# Fitting a helical minibinder to a bacterial UPF0434 protein

This site asks a binder to cover a patch of leucine, isoleucine and proline while accommodating exposed backbone and a largely acidic rim. The target is the bacterial UPF0434 protein SAMN02745728_01359, and the binder has 94 residues. All structures and binding effects here are computed rather than measured.

Target sequence: MALNKELLDILACPVCKGDLELIVIDNQECGLSCAACKLVFPIKDEIPIMLKEDAIPFSEWENKKQHLN

Starting binder: SEENLSEEGKRALEIIKEAKKKGDKELFKLFMLLFSVLANAAETKPGGKEKAIEITTNEIKEVDPEKAEEIAKLAREMSAEEHRIILKEMKKMN

The two are predicted to dock like this:
């Protein structure tokens, strides 16, 4: 199940309130990235986890994207 | 924590706990989606709270129309901080 596009339009970075970009890997929506903060907010079971404490720094994202669920 | 919730927040959490206890995974997942989006959108975009409620509760209506109506009314009365508290409590249940 894909996230509703209208929901994606209203989400913003929990840290800077800036724009987010959807990350799709192997046809799976995996995260919402904030380029300004260099953070990824994970999508788990098709639910974006929009909490600052759950953000994944870009420096760690490459490793962690391999263990998505 | 739960003790920082309004009466509306406490009622919403009870509804969520009931869905979890009954094993209604689809309803629980949709509740989690609602509060995750509300934790964010209600403070960041004009009209984001109402849009989040409208979009997500339309999905909940397909599963449980009475719960969709009740949770929508409760969510409107809650603060963004309360939405975040609910989301954090739901993460503990998972």
């Amino acid at each position: 199940m894909a996230l509703n596009k209208e929901l994606l339009d209203i989400l913003a970075c929990p840290v800077c309130k800036g724009d987010l970009e959807l990350i799709v890997i192997d046809n799976q929506e995996c995260g919402l990235s904030c380029a300004a903060c260099k953070l990824v907010f994970p999508i788990k079971d098709e639910i974006p986890i929009m909490l600052k404490e759950d953000a994944i720094p870009f420096s760690e994202w490459e490793n962690k994207k391999q263990h998505l669920n | 924590s739960e003790e920082n919730l309004s009466e509306e927040g406490k009622r919403a959490l009870e509804i969520i706990k009931e869905a979890k206890k009954k094993g209604d995974k689809e309803l629980f997942k949709l509740f989690m989606l609602l509060f995750s989006v509300l934790a964010n959108a209600a403070e960041t975009k004009p009209g984001g709270k109402e849009k989040a409620i409208e979009i997500t509760t339309n999905e909940i209506k397909e599963v449980d129309p009475e719960k969709a109506e009740e949770i929508a009314k409760l969510a409107r009365e809650m603060s963004a901080e309360e939405h975040r508290i609910i989301l954090k409590e739901m993460k503990k249940m998972n």

Binder helix 2 lies across the patch, helix 3 meets the target helix around Leu7, and helix 5 meets target Leu51. Each round edits the parent sequence, the best binder so far, and only improvements carry forward.

## Helices 2 and 3 and their connecting loop

Round 1 is Lys45His + Asn94Gln. Lys45 touches target Ile10 and hydrogen-bonds to the target Asp9 backbone; Asn94 has no lasting contact. The variant's predicted grip is tighter, and it becomes the parent sequence. His45 retains only target Ile10 and Gln94 stays free, so the contacts leave the gain unexplained.

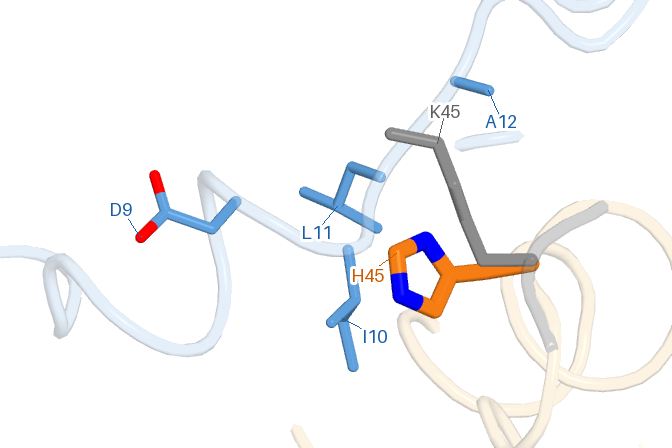
Lys45His near target Asp9 and Ile10, with the old side chain gray, the new one orange and target residues blue. Each close-up shows one of several predicted models, with close polar atoms joined by dashes; some don't hold up in repeat predictions, and the text doesn't count them.

Round 2 is Leu33Phe + Ala52Gly + Glu59Phe. Leu33 rests on target Leu7 and Pro48; the others only graze the target. Checked in silico, this looks like a downgrade. Both phenylalanines reach target Met1, but binder Val37 loses target Ile10 and Leu11. Added bulk may displace helix 2, or glycine may destabilize helix 3.

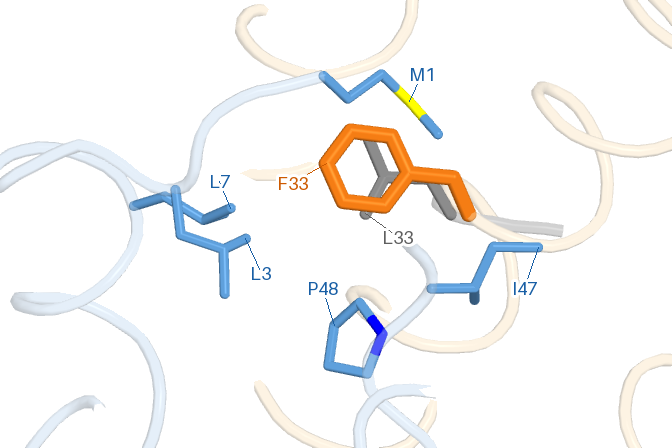
Leu33Phe beside target Met1, Leu7 and Pro48.

Round 3 is Glu26Ile + Lys29Asn + Val37Tyr. Glu26 is free, Lys29 pairs with target Glu46, and Val37 nestles among target Leu7, Ile10 and Leu11. The predicted affinity loss is large. Asn29 has no salt bridge, and Tyr37 trades target Ile10 for Pro48. Lost charge and crowding are both plausible causes.

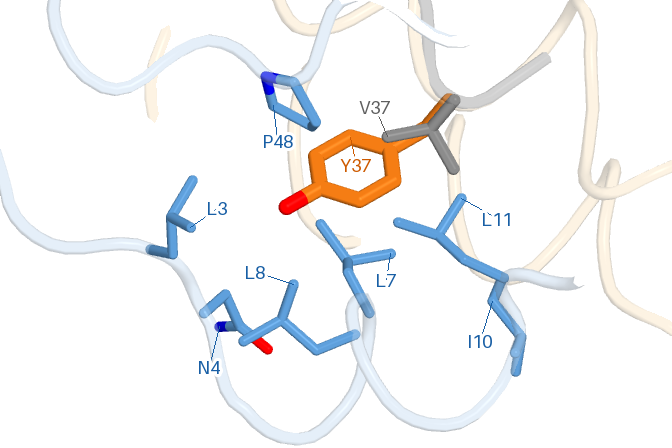
Val37Tyr among target Leu7, Ile10, Leu11 and Pro48.

Round 4 is Ala41Tyr + Lys51Ile + Ile55Leu. Ala41 and Lys51 touch target Ile10, while Ile55 meets target Asn4, Glu6 and Leu7. Introduce these and you get a steep decline in modelled binding. Tyr41 and Ile51 keep their partner, and Leu55 loses target Asn4. So small a contact change hardly explains the drop.

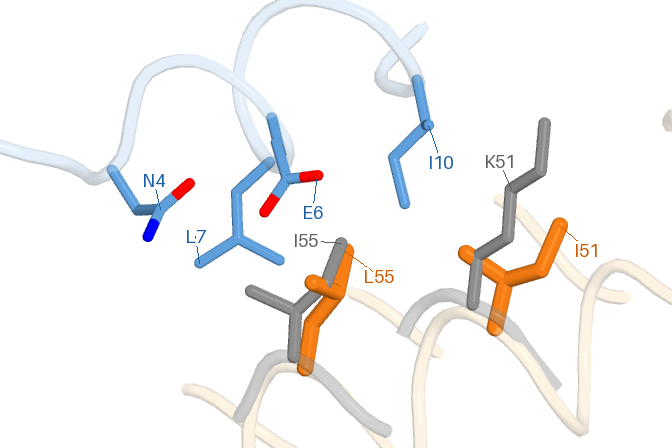
Ile55Leu + Lys51Ile against target Asn4, Glu6, Leu7 and Ile10.

## The target loops around Pro14 and Met50

Round 5 is Asn40Tyr + Glu59Met + Lys91Met. Asn40 touches target Leu11 and Met50 and hydrogen-bonds to its Ala12 backbone, Glu59 grazes the target's N-terminus, and Lys91 pairs with target Asp54. The computed grip is tighter, and all three edits carry forward. Tyr40 lies against target Pro14, Met50 and Lys52, Met59 against target Met1, and Met91 against target Ile49. Nonpolar burial probably outweighs the lost polar bonds.

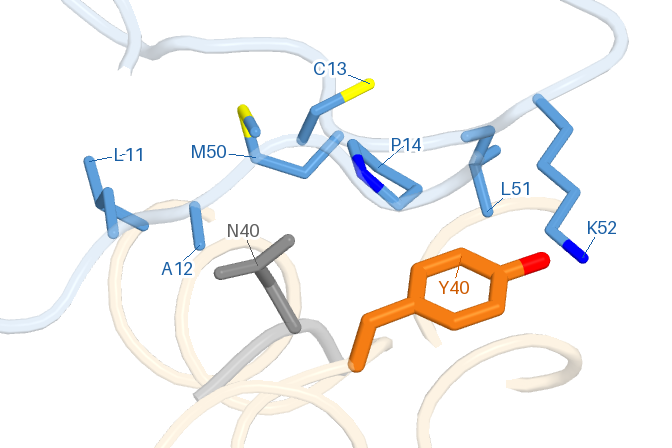
Asn40Tyr near target Ala12, Pro14, Met50 and Lys52.

Round 6, Glu8Tyr + Tyr40Asn + Met91Lys, changes a noncontacting glutamate and reverts the residues on target Pro14 and Ile49. In silico, it looks like a downgrade. The old bonds to target Ala12 and Asp54 return. Since Met59 remains, Tyr40, Met91 or both likely contributed to the previous gain.

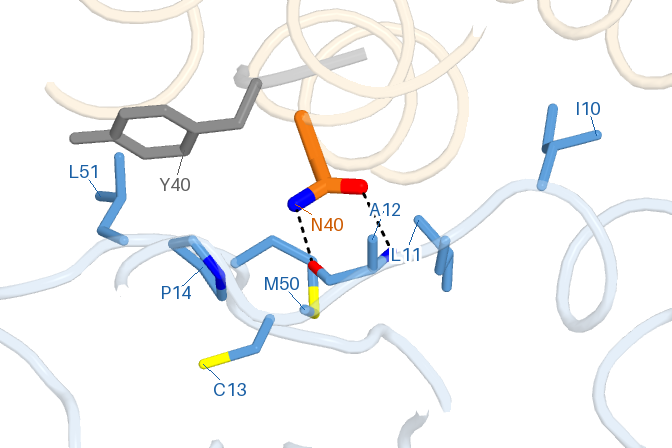
Tyr40Asn near target Leu11, Ala12, Pro14 and Met50.

Round 7 is Glu43Arg + Ile55Phe + Lys88Glu. Glu43 makes a backbone hydrogen bond with target Lys17, Ile55 touches target Glu6 and Leu7, and Lys88 touches target Leu51. Predicted affinity falls sharply. No reliable bound arrangement emerges, so blaming the charge reversals or the bulky ring is conjecture.

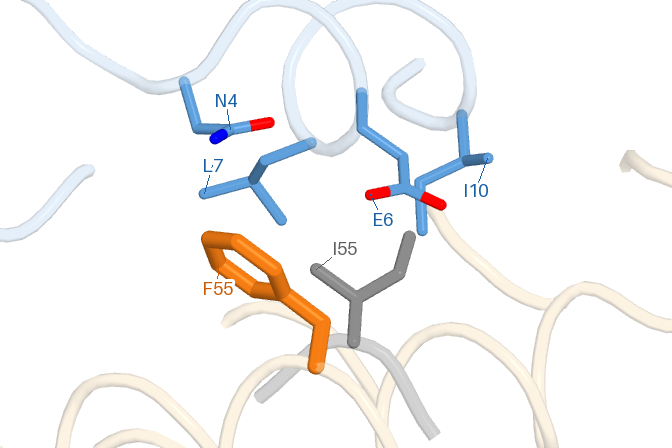
Ile55Phe with target Glu6, Leu7 and Ile10.

Round 8 is Met32Ile + Tyr40Asn + Gly48Met. Met32 touches target Ile47, Tyr40 spans target Pro14, Met50 and Lys52, and Gly48 skims target Ile10. What you get is a large decline in computed binding. Ile32 keeps its partner, Met48 settles on target Ile10, and Asn40 regains target Ala12. Losing the ring may matter, as may the broken bridge from binder Lys29 to target Glu46.

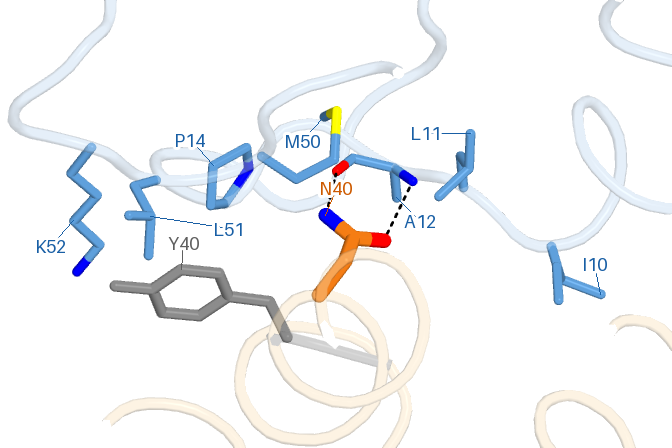
Tyr40Asn beside target Ala12, Pro14, Met50 and Lys52.

## The acidic loop and the neighbouring hydrophobic patch

Round 9 is Lys29Ile + Met59Asp + Lys88Ile. Lys29 bridges target Asp45 and Glu46; the others touch target Met1 and Leu51, respectively. The predicted grip is far looser. Ile29 holds only target Ile47, Asp59 disengages, and binder Ser36 loses its bond to target Met50. Removing positive charge beside an acidic loop is a likely cost.

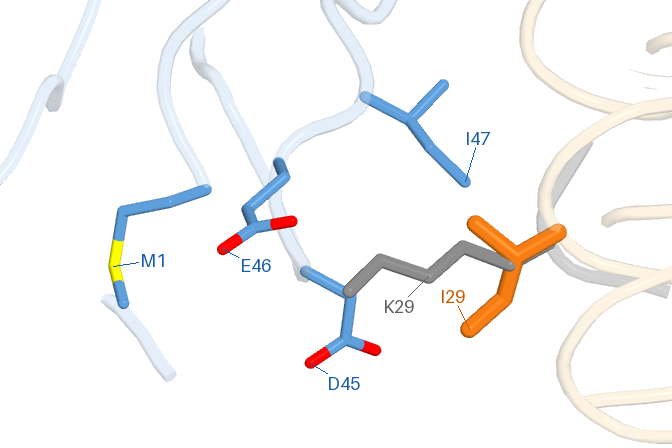
Lys29Ile facing target Asp45, Glu46 and Ile47.

Round 10 is Leu33Ile + Glu43Trp + Met59Glu. Leu33 covers target Leu7, Ile47 and Pro48, Glu43 bonds to target Lys17, and Met59 touches target Met1. In silico it looks like a wash, so the parent sequence stays. Ile33 retains only target Ile47, but Trp43 finds target Ile10 and Leu11, and Glu59 hydrogen-bonds to target Asn4. Gains and losses may cancel.

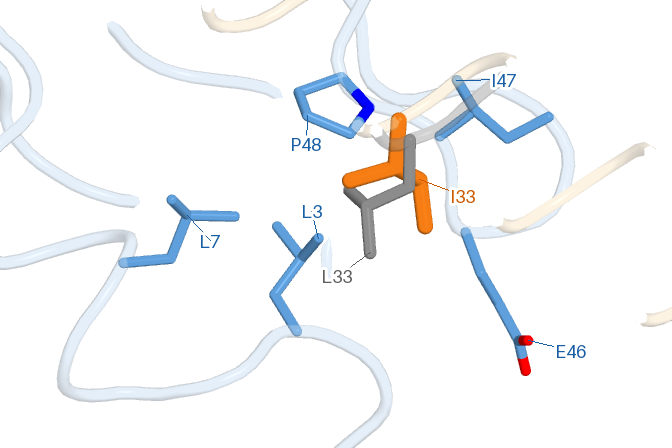
Leu33Ile beside target Leu7, Ile47 and Pro48.

Round 11, Tyr40Gln + Lys88Asn, replaces the ring on target Pro14, Met50 and Lys52 and the lysine on target Leu51. The predicted affinity loss is large. Gln40 bonds to the target Ala12 backbone but misses its Lys52, and Asn88 scarcely reaches the target. Both replacements probably cover less surface.

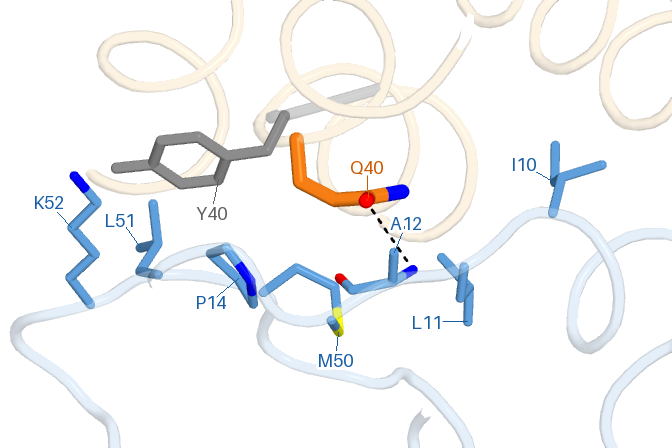
Tyr40Gln among target Ala12, Pro14, Met50 and Lys52.

Round 12 is Leu30Met + Ile55Leu + Leu87Ser. Leu30 touches target Met1, Ile55 target Glu6 and Leu7, and Leu87 target Leu51. Introduce these and modelled binding declines. Each keeps its partners, yet binder Met32, Leu33 and Lys88 lose target Ile47, Leu7 and Leu51, respectively, suggesting a less snug fit overall.

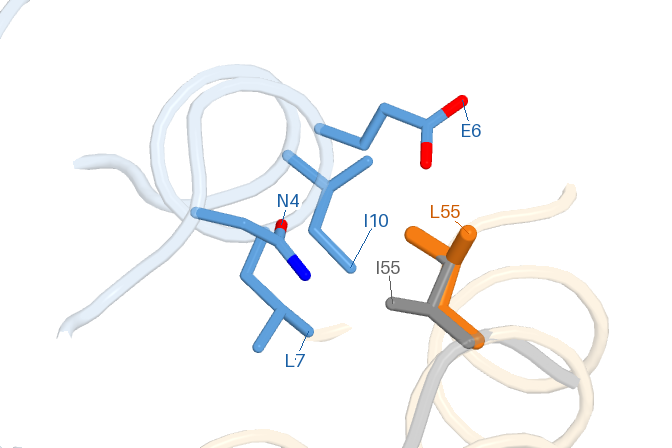
Ile55Leu against target Glu6, Leu7 and Ile10.

Round 13 is Lys29Arg + Val37Arg + Leu87Val. Lys29 bridges the acidic loop, Val37 sits among target Leu7, Ile10 and Leu11, and Leu87 touches target Leu51. The computed grip is much looser, with no dependable placement of the binder. Burying a charge at position 37 is the likeliest difficulty.

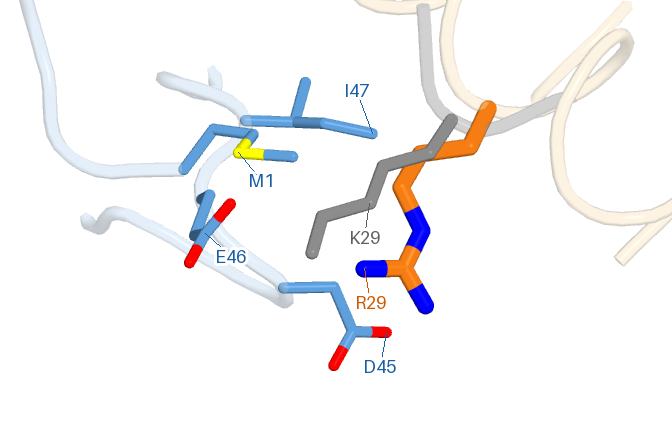
Lys29Arg with target Asp45, Glu46 and Ile47.

## Around target Glu6, Leu7 and Ile10

Round 14 is Leu33Phe + Ile55His, at residues that both touch target Leu7. In silico, this looks like a major downgrade. Phe33 extends to target Met1 and Leu3, and His55 hydrogen-bonds to target Asn4, but binder Ser36 loses its bond to target Met50. As in round 2, the ring may unseat helix 2.

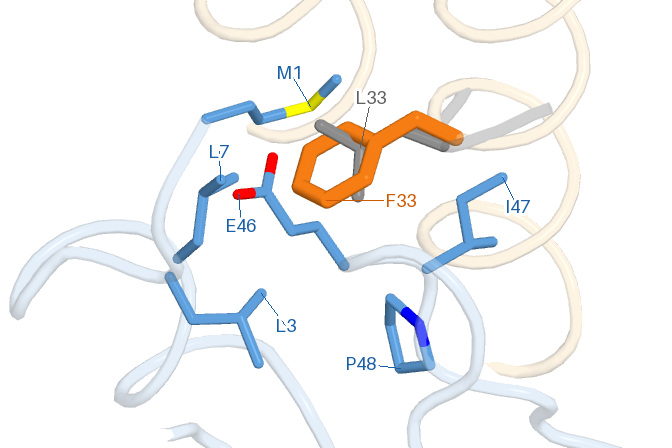
Leu33Phe among target Met1, Leu3, Leu7 and Pro48.

Round 15 is Ala41Ile + His45Lys + Lys51Arg. Ala41 now lacks a steady contact, while the others touch target Ile10. Predicted affinity rises, giving a new parent sequence. All three new residues touch target Ile10, and Arg51 forms a salt bridge with target Glu6. Added packing and charge pairing probably help, though no edit is isolated.

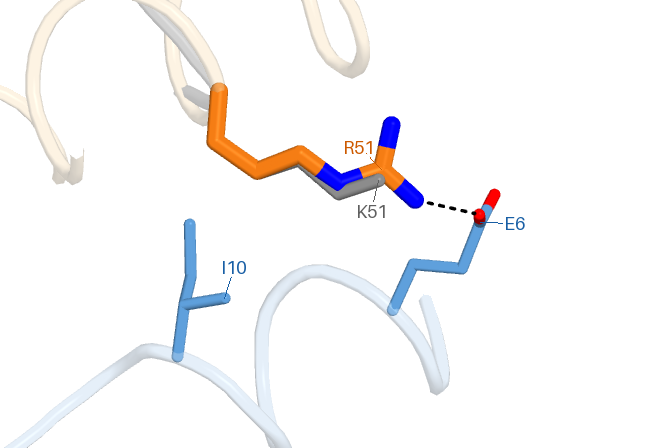
Lys51Arg beside target Glu6 and Ile10.

## The binding face of helix 2

Round 16 is Lys20Val + Glu26Lys + Tyr40Asn. Only Tyr40 has steady contacts, now with target Pro14, Leu51 and Lys52. What you get is a steep decline in predicted binding. Asn40 bonds to the backbone of target Ala12 and Met50 but leaves its Leu51 and Lys52. Again, hydrogen bonds seem a poor exchange for the ring.

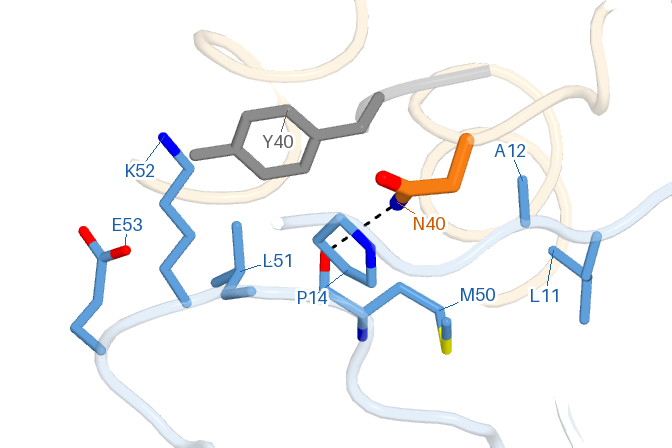
Tyr40Asn near target Ala12, Pro14, Met50 and Leu51.

Round 17 is Lys29Asn + Val37Phe + Ala52Trp. Lys29 bridges target Asp45 and Glu46, Val37 touches target Leu7 and Leu11, and Ala52 brushes target Ile10. The modelled grip is far looser, and the complex is too uncertain to read. The rings may overfill the space while asparagine removes a useful charge.

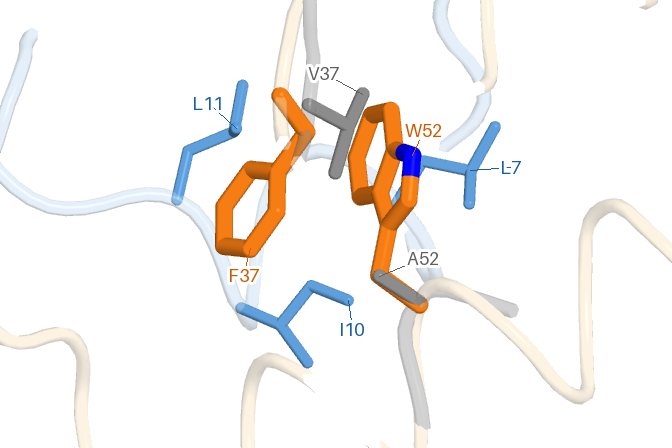
Val37Phe + Ala52Trp with target Leu7, Ile10 and Leu11.

Round 18 is Ser36Tyr + Tyr40Glu + Met59Leu. Ser36 hydrogen-bonds to the backbone of target Pro48 and Met50, Tyr40 covers target Pro14, and Met59 touches target Asn4. In silico it looks like a severe downgrade, without a trustworthy bound structure. Tyrosine probably cannot fit where serine approaches the backbone, and glutamate offers little of a ring's packing.

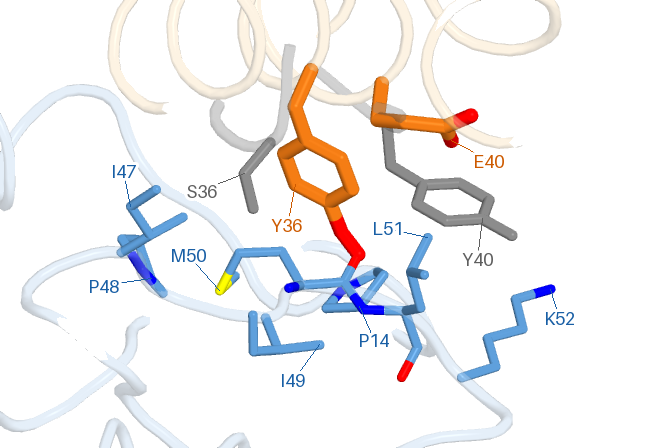
Ser36Tyr + Tyr40Glu with target Pro14, Pro48 and Met50.

## The whole interface

The best design comes from round 15 and is predicted to bind far better than the start. It carries Asn40Tyr + Ala41Ile + Lys51Arg + Glu59Met + Lys91Met + Asn94Gln, with position 45 back to lysine.

Final binder: SEENLSEEGKRALEIIKEAKKKGDKELFKLFMLLFSVLAYIAETKPGGKERAIEITTNMIKEVDPEKAEEIAKLAREMSAEEHRIILKEMMKMQ

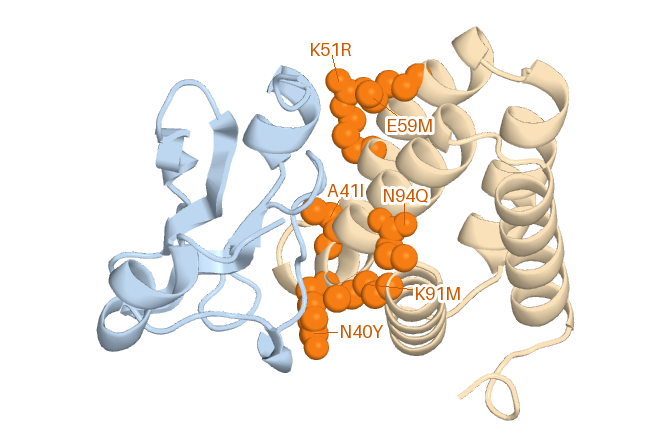
The final complex, with the target pale blue, the binder pale orange and side chains that differ from the start as orange spheres.

Because edits always come in groups, each position's preference is an inference. The predictions favor modest side chains at the centre of helix 2: Ser36 for the target backbone, and aliphatic Leu33 and Val37 against target Leu7. Around them they favor fuller nonpolar coverage, with Tyr40 on target Pro14, Ile41 on target Ile10, Ile55 on target Leu7, Leu87 on target Leu51 and Met91 on target Ile49.

At the rim they favor long, positive side chains: Lys29 for target Asp45 and Glu46, Arg51 for target Glu6, and Lys88 for target Leu51 and Glu53. They disfavor rings at binder positions 33, 36, 37 and 55, charge at 37, neutral residues at 29, and smaller polar replacements for Tyr40.